# Minibinder mutations against a DUF3137 domain-containing protein

A tryptophan on a helix is the most distinctive residue of this site, which also takes in a strand surface and several loops. The target is a DUF3137 domain-containing protein from Chitinophagaceae, and the binder is a 63-residue, three-helix minibinder. All structures and binding effects here are computed, and none is measured.

Target sequence: MFLFRKNGRKTFTDMEWGIMIDRARHYFISDPQLQMGSFYFSPGQSVGIFLDSKLLINARHNKSYDYFYELRNLNNGAHVGELGILKSVSLSLRASIDIIHQEPYKWKLKSFYSSSLFKRRRIDFAGLLMNGHEEASLSWEFKEKLYFTDMVSELPREGEISMTNPGNHWLLFVLMFMMEMEFHWRDETD

Starting binder: SEKERKMKEVKAEIKKLAKELKAKGGKDSNLISKINLLYFALQALDEDDFENAQIFVDAAKAL

Predicted starting complex, target first:
């Protein structure tokens, strides 16, 4: 089981070149042996790094999708897959992930809400399904406490990833990318 | 310091590529990708992650 947490360090913005570019959202990743990796997200380009695995997720145009990405192995520059996303009016994103030499994956997200007098919680569970079987899953929780005088506090994003094959680090990065795309897509429509 | 020197080098390369991108009307996906990777390098350097910074610099050169 891998753990991830958002890097809480302030990003810097550089306007010197006439372009204001928001810094990437950065996550630290760890496995049970405390080996460390990173995931850097931006809507146009993302990079996952864990041990010798380095994946670039790079935006491309494809008329069949609302968002389309090429997956490249940064170690050798090879094209290793594609990721196509369609917006949904009533639900989470629909996504298909094709990785070379593997059967296609489908993205699935479920959100669970619970509340009590002093707490509000949302837990998201996501999966990459191959032939109806969940090969990788991601969970994250928003913990919001409504104290007597407090409104809502933001907590650092953190969660867990489980994979049938823990060595398939590309699914690790694809899961984290899709998690961020769920947030990004909603921000753009608002 | 070495961190400051490396950050100055990466910023200079971004500036060079940004001028090239502007000369092409802002429509060169390869240059945009190089610039984005170099911004990831600056973020890694700011966090003293020299290993990841070098990965991003090397990736930008390889594009």
């Amino acid at each position: 089981m891998f753990l991830f947490r958002k890097n809480g360090r302030k990003t810097f913005t550089d306007m010197e070149w006439g372009i204001m570019i928001d810094r990437a959202r950065h996550y630290f990743i760890s496995d049970p042996q405390l080996q460390m990796g990173s995931f850097y997200f931006s809507p146009g380009q993302s990079v996952g790094i864990f041990l010798d695995s380095k994946l670039l997720i790079n935006a491309r145009h494809n008329k069949s999708y609302d968002y389309f990405y090429e997956l490249r192995n940064l170690n050798n520059g090879a094209h290793v897959g594609e990721l196509g996303i369609l917006k949904s009016v009533s639900l989470s994103l629909r996504a298909s992930i094709d990785i070379i030499h593997q059967e296609p994956y489908k993205w699935k997200l479920k959100s669970f809400y619970s509340s009590s007098l002093f707490k509000r919680r949302r837990i998201d569970f996501a999966g990459l399904l191959m032939n109806g079987h969940e090969e990788a899953s991601l969970s994250w929780e928003f913990k919001e406490k409504l104290y007597f005088t407090d409104m809502v506090s933001e907590l650092p994003r953190e969660g867990e990833i489980s994979m049938t094959n823990p060595g398939n680090h590309w699914l690790l990065f694809v899961l984290m990318f899709m998690m961020e795309m769920e947030f990004h897509w909603r921000d753009e429509t608002d | 310091s070495e961190k400051e020197r490396k950050m100055k080098e990466v910023k200079a390369e971004i500036k060079k590529l940004a001028k090239e991108l502007k000369a092409k009307g802002g429509k060169d996906s390869n240059l945009i990708s190089k610039i984005n990777l170099l911004y990831f390098a600056l973020q890694a350097l700011d966090e003293d992650d020299f290993e990841n910074a070098q990965i991003f610099v090397d990736a930008a050169k390889a594009l």

At the start, binder helix 1 lies against that tryptophan, target W17. Helix 2 runs from target Q45 past Y40 to R9, and helix 3 meets target V47, I49 and L74. Mutations are always in the binder, and each mutant is compared with the working design, the best one up to that point.

## 1. N36T

N36T in the binder: likely a better binder than the starting design. The helix 2 asparagine only grazes target Q45, and threonine grazes target S42 and Q45, which hardly explains the gain. Elsewhere, binder F40 picks up target S42 and binder E47 forms a salt bridge with target R9, though some other contacts lapse. N36T is carried forward.

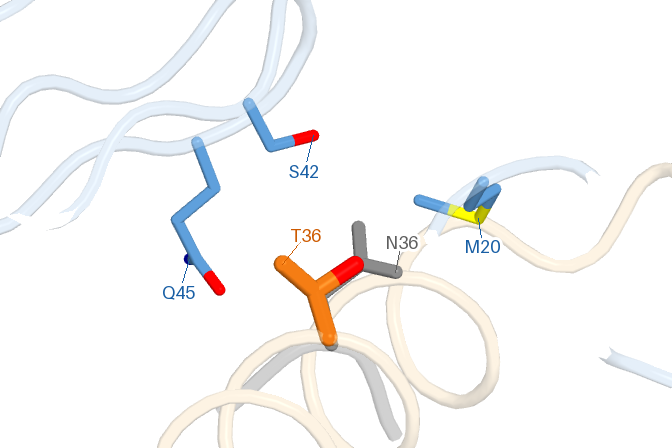
N36T beside target M20, S42 and Q45, with the old side chain in gray, the new one in orange and target residues in blue. Dashes in these pictures mark polar contacts in a single prediction; the text goes by what most predictions agree on, which may be fewer bonds.

## 2. K15I/A44H

Let's talk about K15I/A44H. It is predicted to hurt binding badly. Binder K15 on helix 1 lightly touches target D14 and W17, and binder A44 on helix 2 just reaches target Y40. The mutant has no reliable pose. Histidine may be too bulky beside the tyrosine, but neither mutation is tested alone.

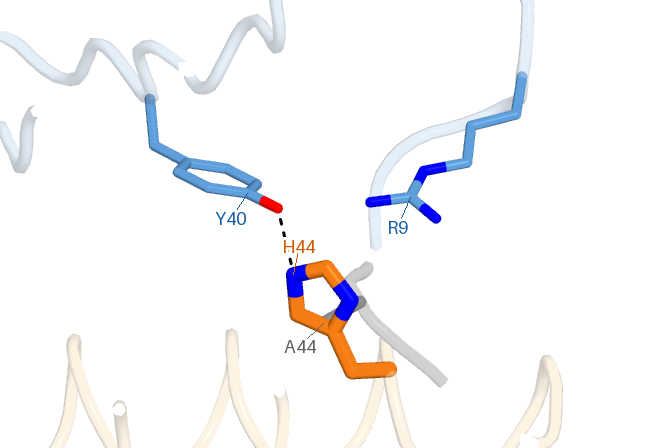
A44H with target R9 and Y40.

## 3. Y39A

When Y39A is introduced into the working design, predicted binding is essentially unchanged. The helix 2 tyrosine rests on target W17 and I21, while alanine keeps only I21. The ring appears dispensable here, perhaps because helix 1 also covers the tryptophan. The working design keeps Y39.

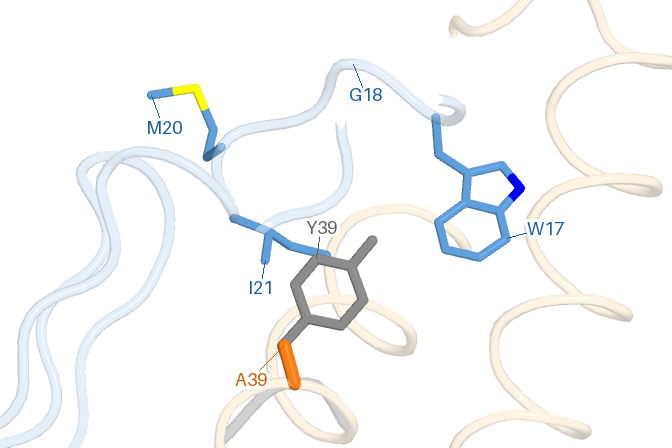
Y39A near target W17, M20 and I21.

## 4. F40N/A59D

F40N/A59D in the binder: likely a far poorer binder than the working design. Binder F40, in the middle of helix 2, lies across target Y40, F41, S42 and V47, and binder A59 on helix 3 brushes target L74. No dependable pose emerges for the mutant. Both mutations put polar groups against largely nonpolar surface, so either could be responsible.

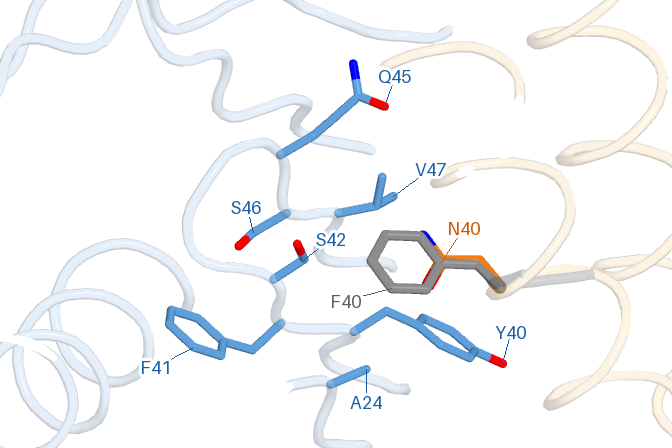
F40N laid onto the earlier design's pose, with target Y40, F41, S42 and V47.

## 5. F40L/N52A

Let's talk about F40L/N52A. It is expected to weaken binding greatly. Leucine only skims target A24, Y40 and Q45, and the binder shifts. On helix 3, binder N52 has faint contacts with target S38, Y40 and I49, of which alanine retains Y40. The lost ring is the likelier cause, suggesting that hydrophobicity alone is not enough at binder position 40.

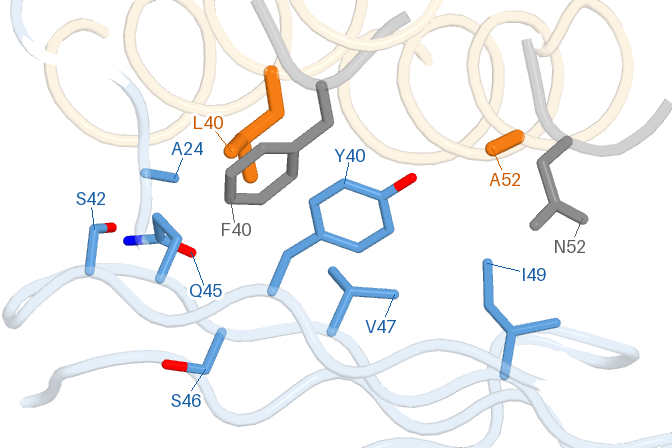
F40L/N52A with target A24, Y40, Q45 and I49.

## 6. F40A

When F40A is introduced, predicted binding is sharply weakened. The binder has no credible pose once the ring that covers target Y40, F41, S42 and V47 is gone. This single mutation isolates binder F40 and points to it as an anchor, since a methyl group cannot fill the same space.

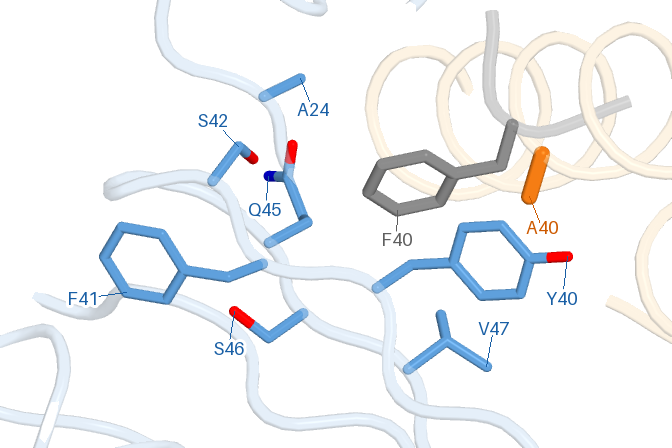
F40A with target Y40, F41, S42 and V47.

## 7. I32K/L42V

I32K/L42V in the binder: likely a better binder than the working design. Both positions are on helix 2. Binder I32 sits against target M20, whereas lysine makes no lasting target contact. Valine preserves the leucine's packing on target F12, and binder Q43 gains target T11. These contacts do not clearly explain the improvement or assign it to one mutation. Both are carried forward.

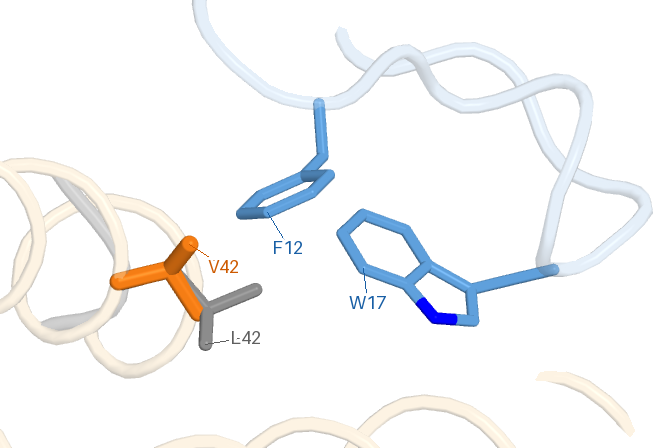
L42V beside target F12 and W17.

## 8. I14Y/F40Y

Let's talk about I14Y/F40Y. It makes little difference to predicted binding. On helix 1, tyrosine leans on target W17 as isoleucine does. The binder's new Y40 keeps the ring contacts with target Y40, F41 and V47, and adds hydrogen bonds to target S42 and the backbone of F41, S42 and Q45. Those bonds may only repay the cost of taking a hydroxyl out of water. Neither mutation is kept.

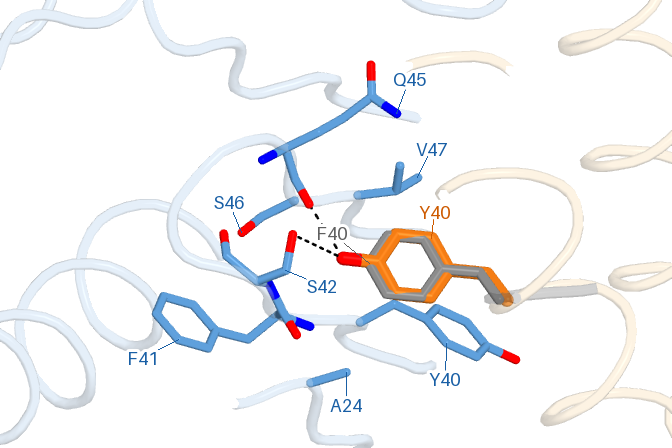
F40Y among target Y40, F41, S42, Q45 and V47.

## 9. D49Y/N52M

When D49Y/N52M is introduced, modelled binding is weakened. Binder D49, in the loop before helix 3, scarcely reaches target Y40, while tyrosine settles on target H26 and F28. Methionine trades binder N52's hydrogen bond to target Y40 for packing on target Y40 and I49. The pose moves and binder F40 loses target F41, so the added bulk may disturb the anchor's fit.

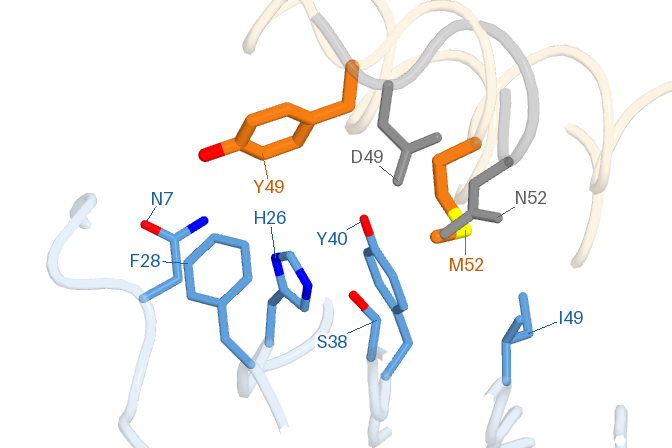
D49Y/N52M with target H26, F28, Y40 and I49.

## 10. K15H/F40I

K15H/F40I in the binder: likely a much poorer binder than the working design. Histidine replaces a glancing contact with target W17 by packing and a hydrogen bond with target E16. Isoleucine reaches target A24 and Y40 but gives up F41, S42, Q45 and V47, and the binder shifts. As with leucine, a branched aliphatic side chain seems a poor substitute for the flat ring, although K15H may contribute.

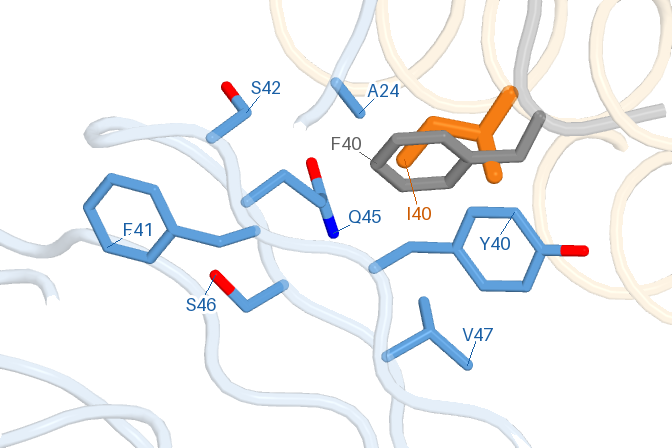
F40I with target A24, Y40, F41, S42, Q45 and V47.

## 11. D46L/F56A

Let's talk about D46L/F56A. It is predicted to hurt binding severely. Leucine on helix 2 loses binder D46's salt bridge to target R9, instead making a backbone hydrogen bond to R9 and packing on target T11. Binder F56 on helix 3 covers target Y40 and V47, while alanine holds no steady contact. Uncovering that hydrophobic patch is a plausible cause, but the two effects are not separated.

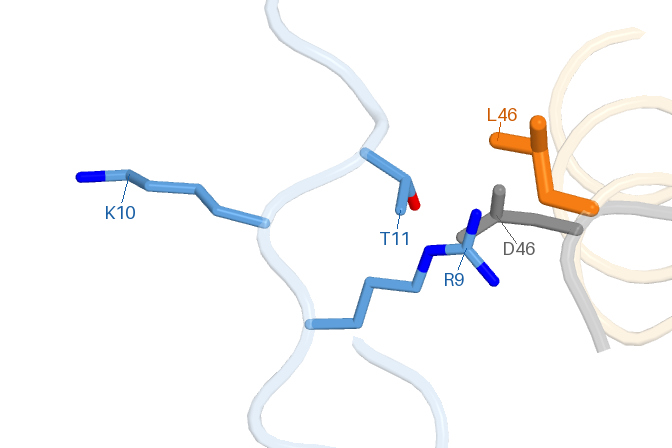
D46L beside target R9, K10 and T11.

## 12. L37N/E47L

When L37N/E47L is introduced, computed binding is greatly weakened. On helix 2, asparagine swaps binder L37's packing on target Q45 for a hydrogen bond. Binder E47 hydrogen-bonds to target N7 and pairs with target R9, whereas leucine can do neither and packs on target H26 and F28. The pose shifts, and binder F40 loses target S42 and V47. The glutamate may help position the helix, though L37N could share the blame.

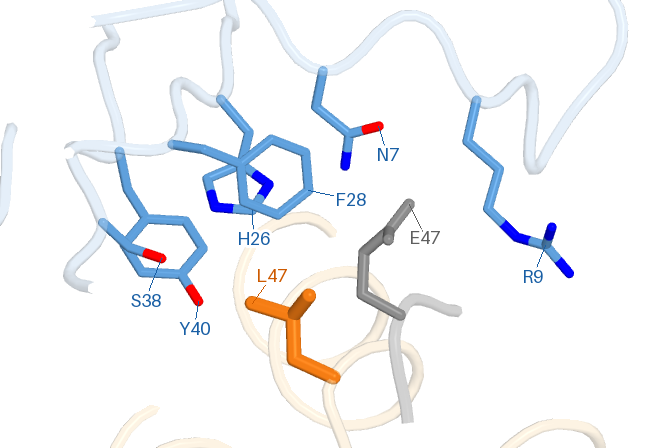
E47L with target N7, R9, H26 and F28.

## 13. S33T/Q43M

S33T/Q43M in the binder: likely a better binder than the working design. On helix 2, serine hardly meets target Q45, while threonine packs on it and hydrogen-bonds to target N58. Methionine exchanges the glutamine's contacts with target T11 and Y40 for target A24 and R25, where a flexible nonpolar chain plausibly fits well. Binder F56 and A59 also pack on target I49 and L74, respectively. Either mutation may drive the gain, and both are carried forward.

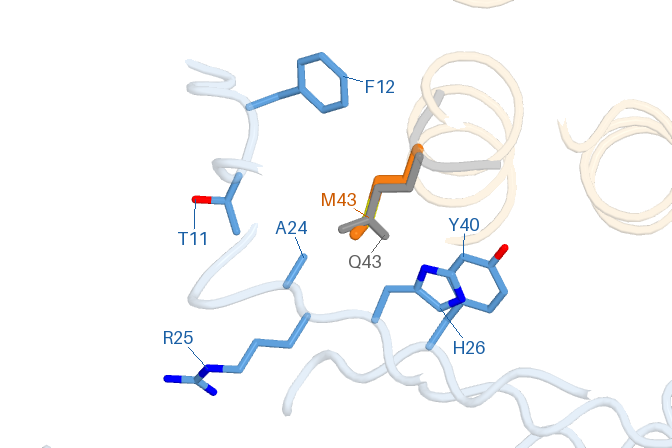
Q43M with target T11, A24, R25 and Y40.

## 14. D46N/D49F

Let's talk about D46N/D49F. It leaves predicted binding about the same. Asparagine gives up the salt bridge and only brushes target R9. Phenylalanine moves the binder loop's contact from a slight touch on target Y40 to packing on target H26 and F28. Either the bridge matters little or the new packing offsets its loss. The pair is not kept.

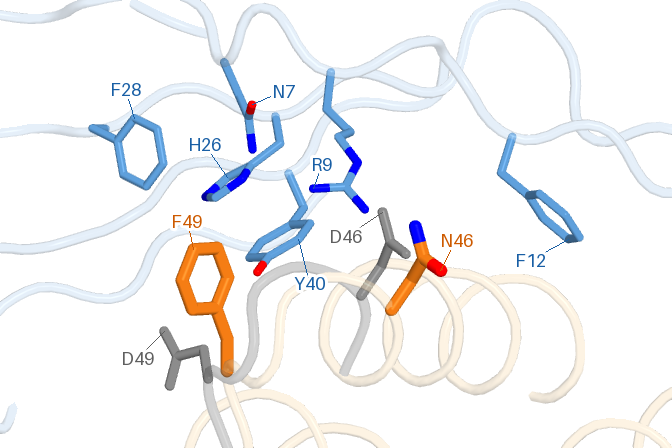
D46N/D49F with target R9, H26, F28 and Y40.

## 15. T33D/M43F

When T33D/M43F is introduced, expected binding barely changes. Aspartate loses the hydrogen bond to target N58 but gains a backbone bond to target Q45 and salt bridges with target R60 and R72. Phenylalanine keeps target A24 and R25 and spreads onto R9, K10, F12, H26 and Y40. However, the pose shifts and binder K11 and I14 leave target W17, which may cancel the gains. The working design stays as it is.

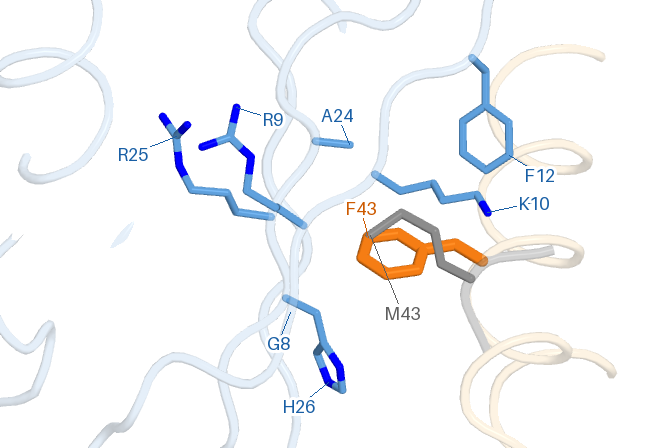
M43F among target R9, K10, F12, A24, R25 and H26.

## 16. K11L/D46Y

K11L/D46Y in the binder: likely on par with the working design. Binder K11 on helix 1 packs on target W17, while leucine only grazes target F12 and W17. Tyrosine replaces the salt bridge to target R9 with packing across target R9, T11 and F12. Binder position 46 again seems to manage without a charge, which makes F56A the stronger suspect in mutant 11. Neither mutation is kept.

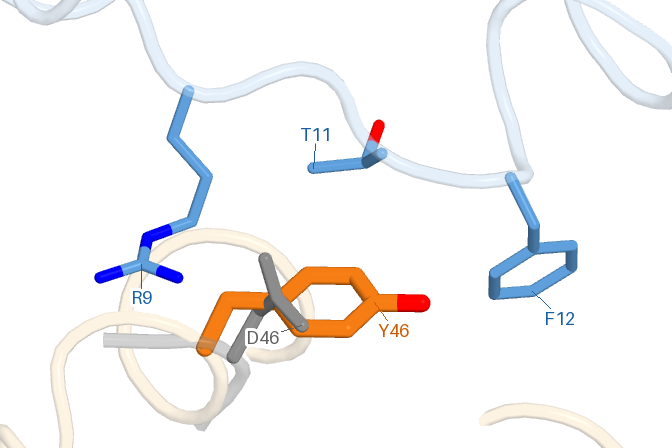
D46Y beside target R9, T11 and F12.

## What this target wants from a binder

The best design overall is mutant 13, which carries I32K/S33T/N36T/L42V/Q43M. It has a confidently modelled interface and is predicted to bind far better than the starting design.

Final binder: SEKERKMKEVKAEIKKLAKELKAKGGKDSNLKTKITLLYFAVMALDEDDFENAQIFVDAAKAL

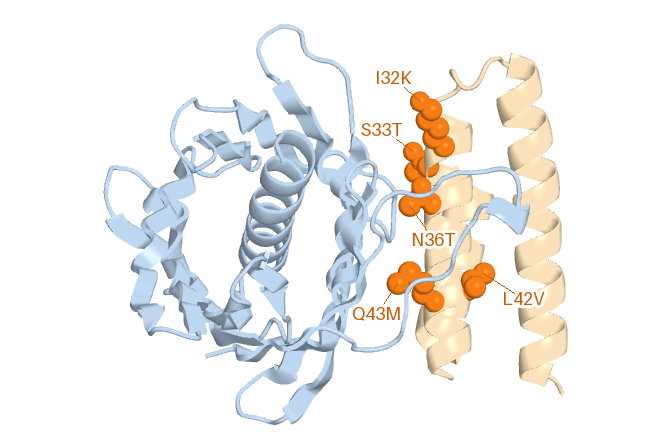
The final complex, with the target in pale blue, the binder in pale orange and side chains that differ from the start as orange spheres.

The predictions favor an aromatic ring at binder position 40, phenylalanine or tyrosine, against target Y40, F41 and V47. With less direct evidence, they favor keeping binder F56 on target Y40, V47 and I49, and the acidic binder E47 beside target N7 and R9.

Around this core, the favored design has threonines at binder positions 33 and 36 near target Q45, methionine at 43 on target A24 and R25, and valine at 42 with lysine at 32. Of these, only N36T is tested alone. Helix 1 stays against target W17, while binder positions 39 and 46 appear tolerant of change.

The predictions argue most clearly against small, aliphatic or polar nonaromatic side chains at binder position 40. Histidine at 44, aspartate at 59 and replacements for K15 also call for caution, though each appears only in a double mutant. Extra contacts bring no predicted gain in any mutant where the binder's pose shifts.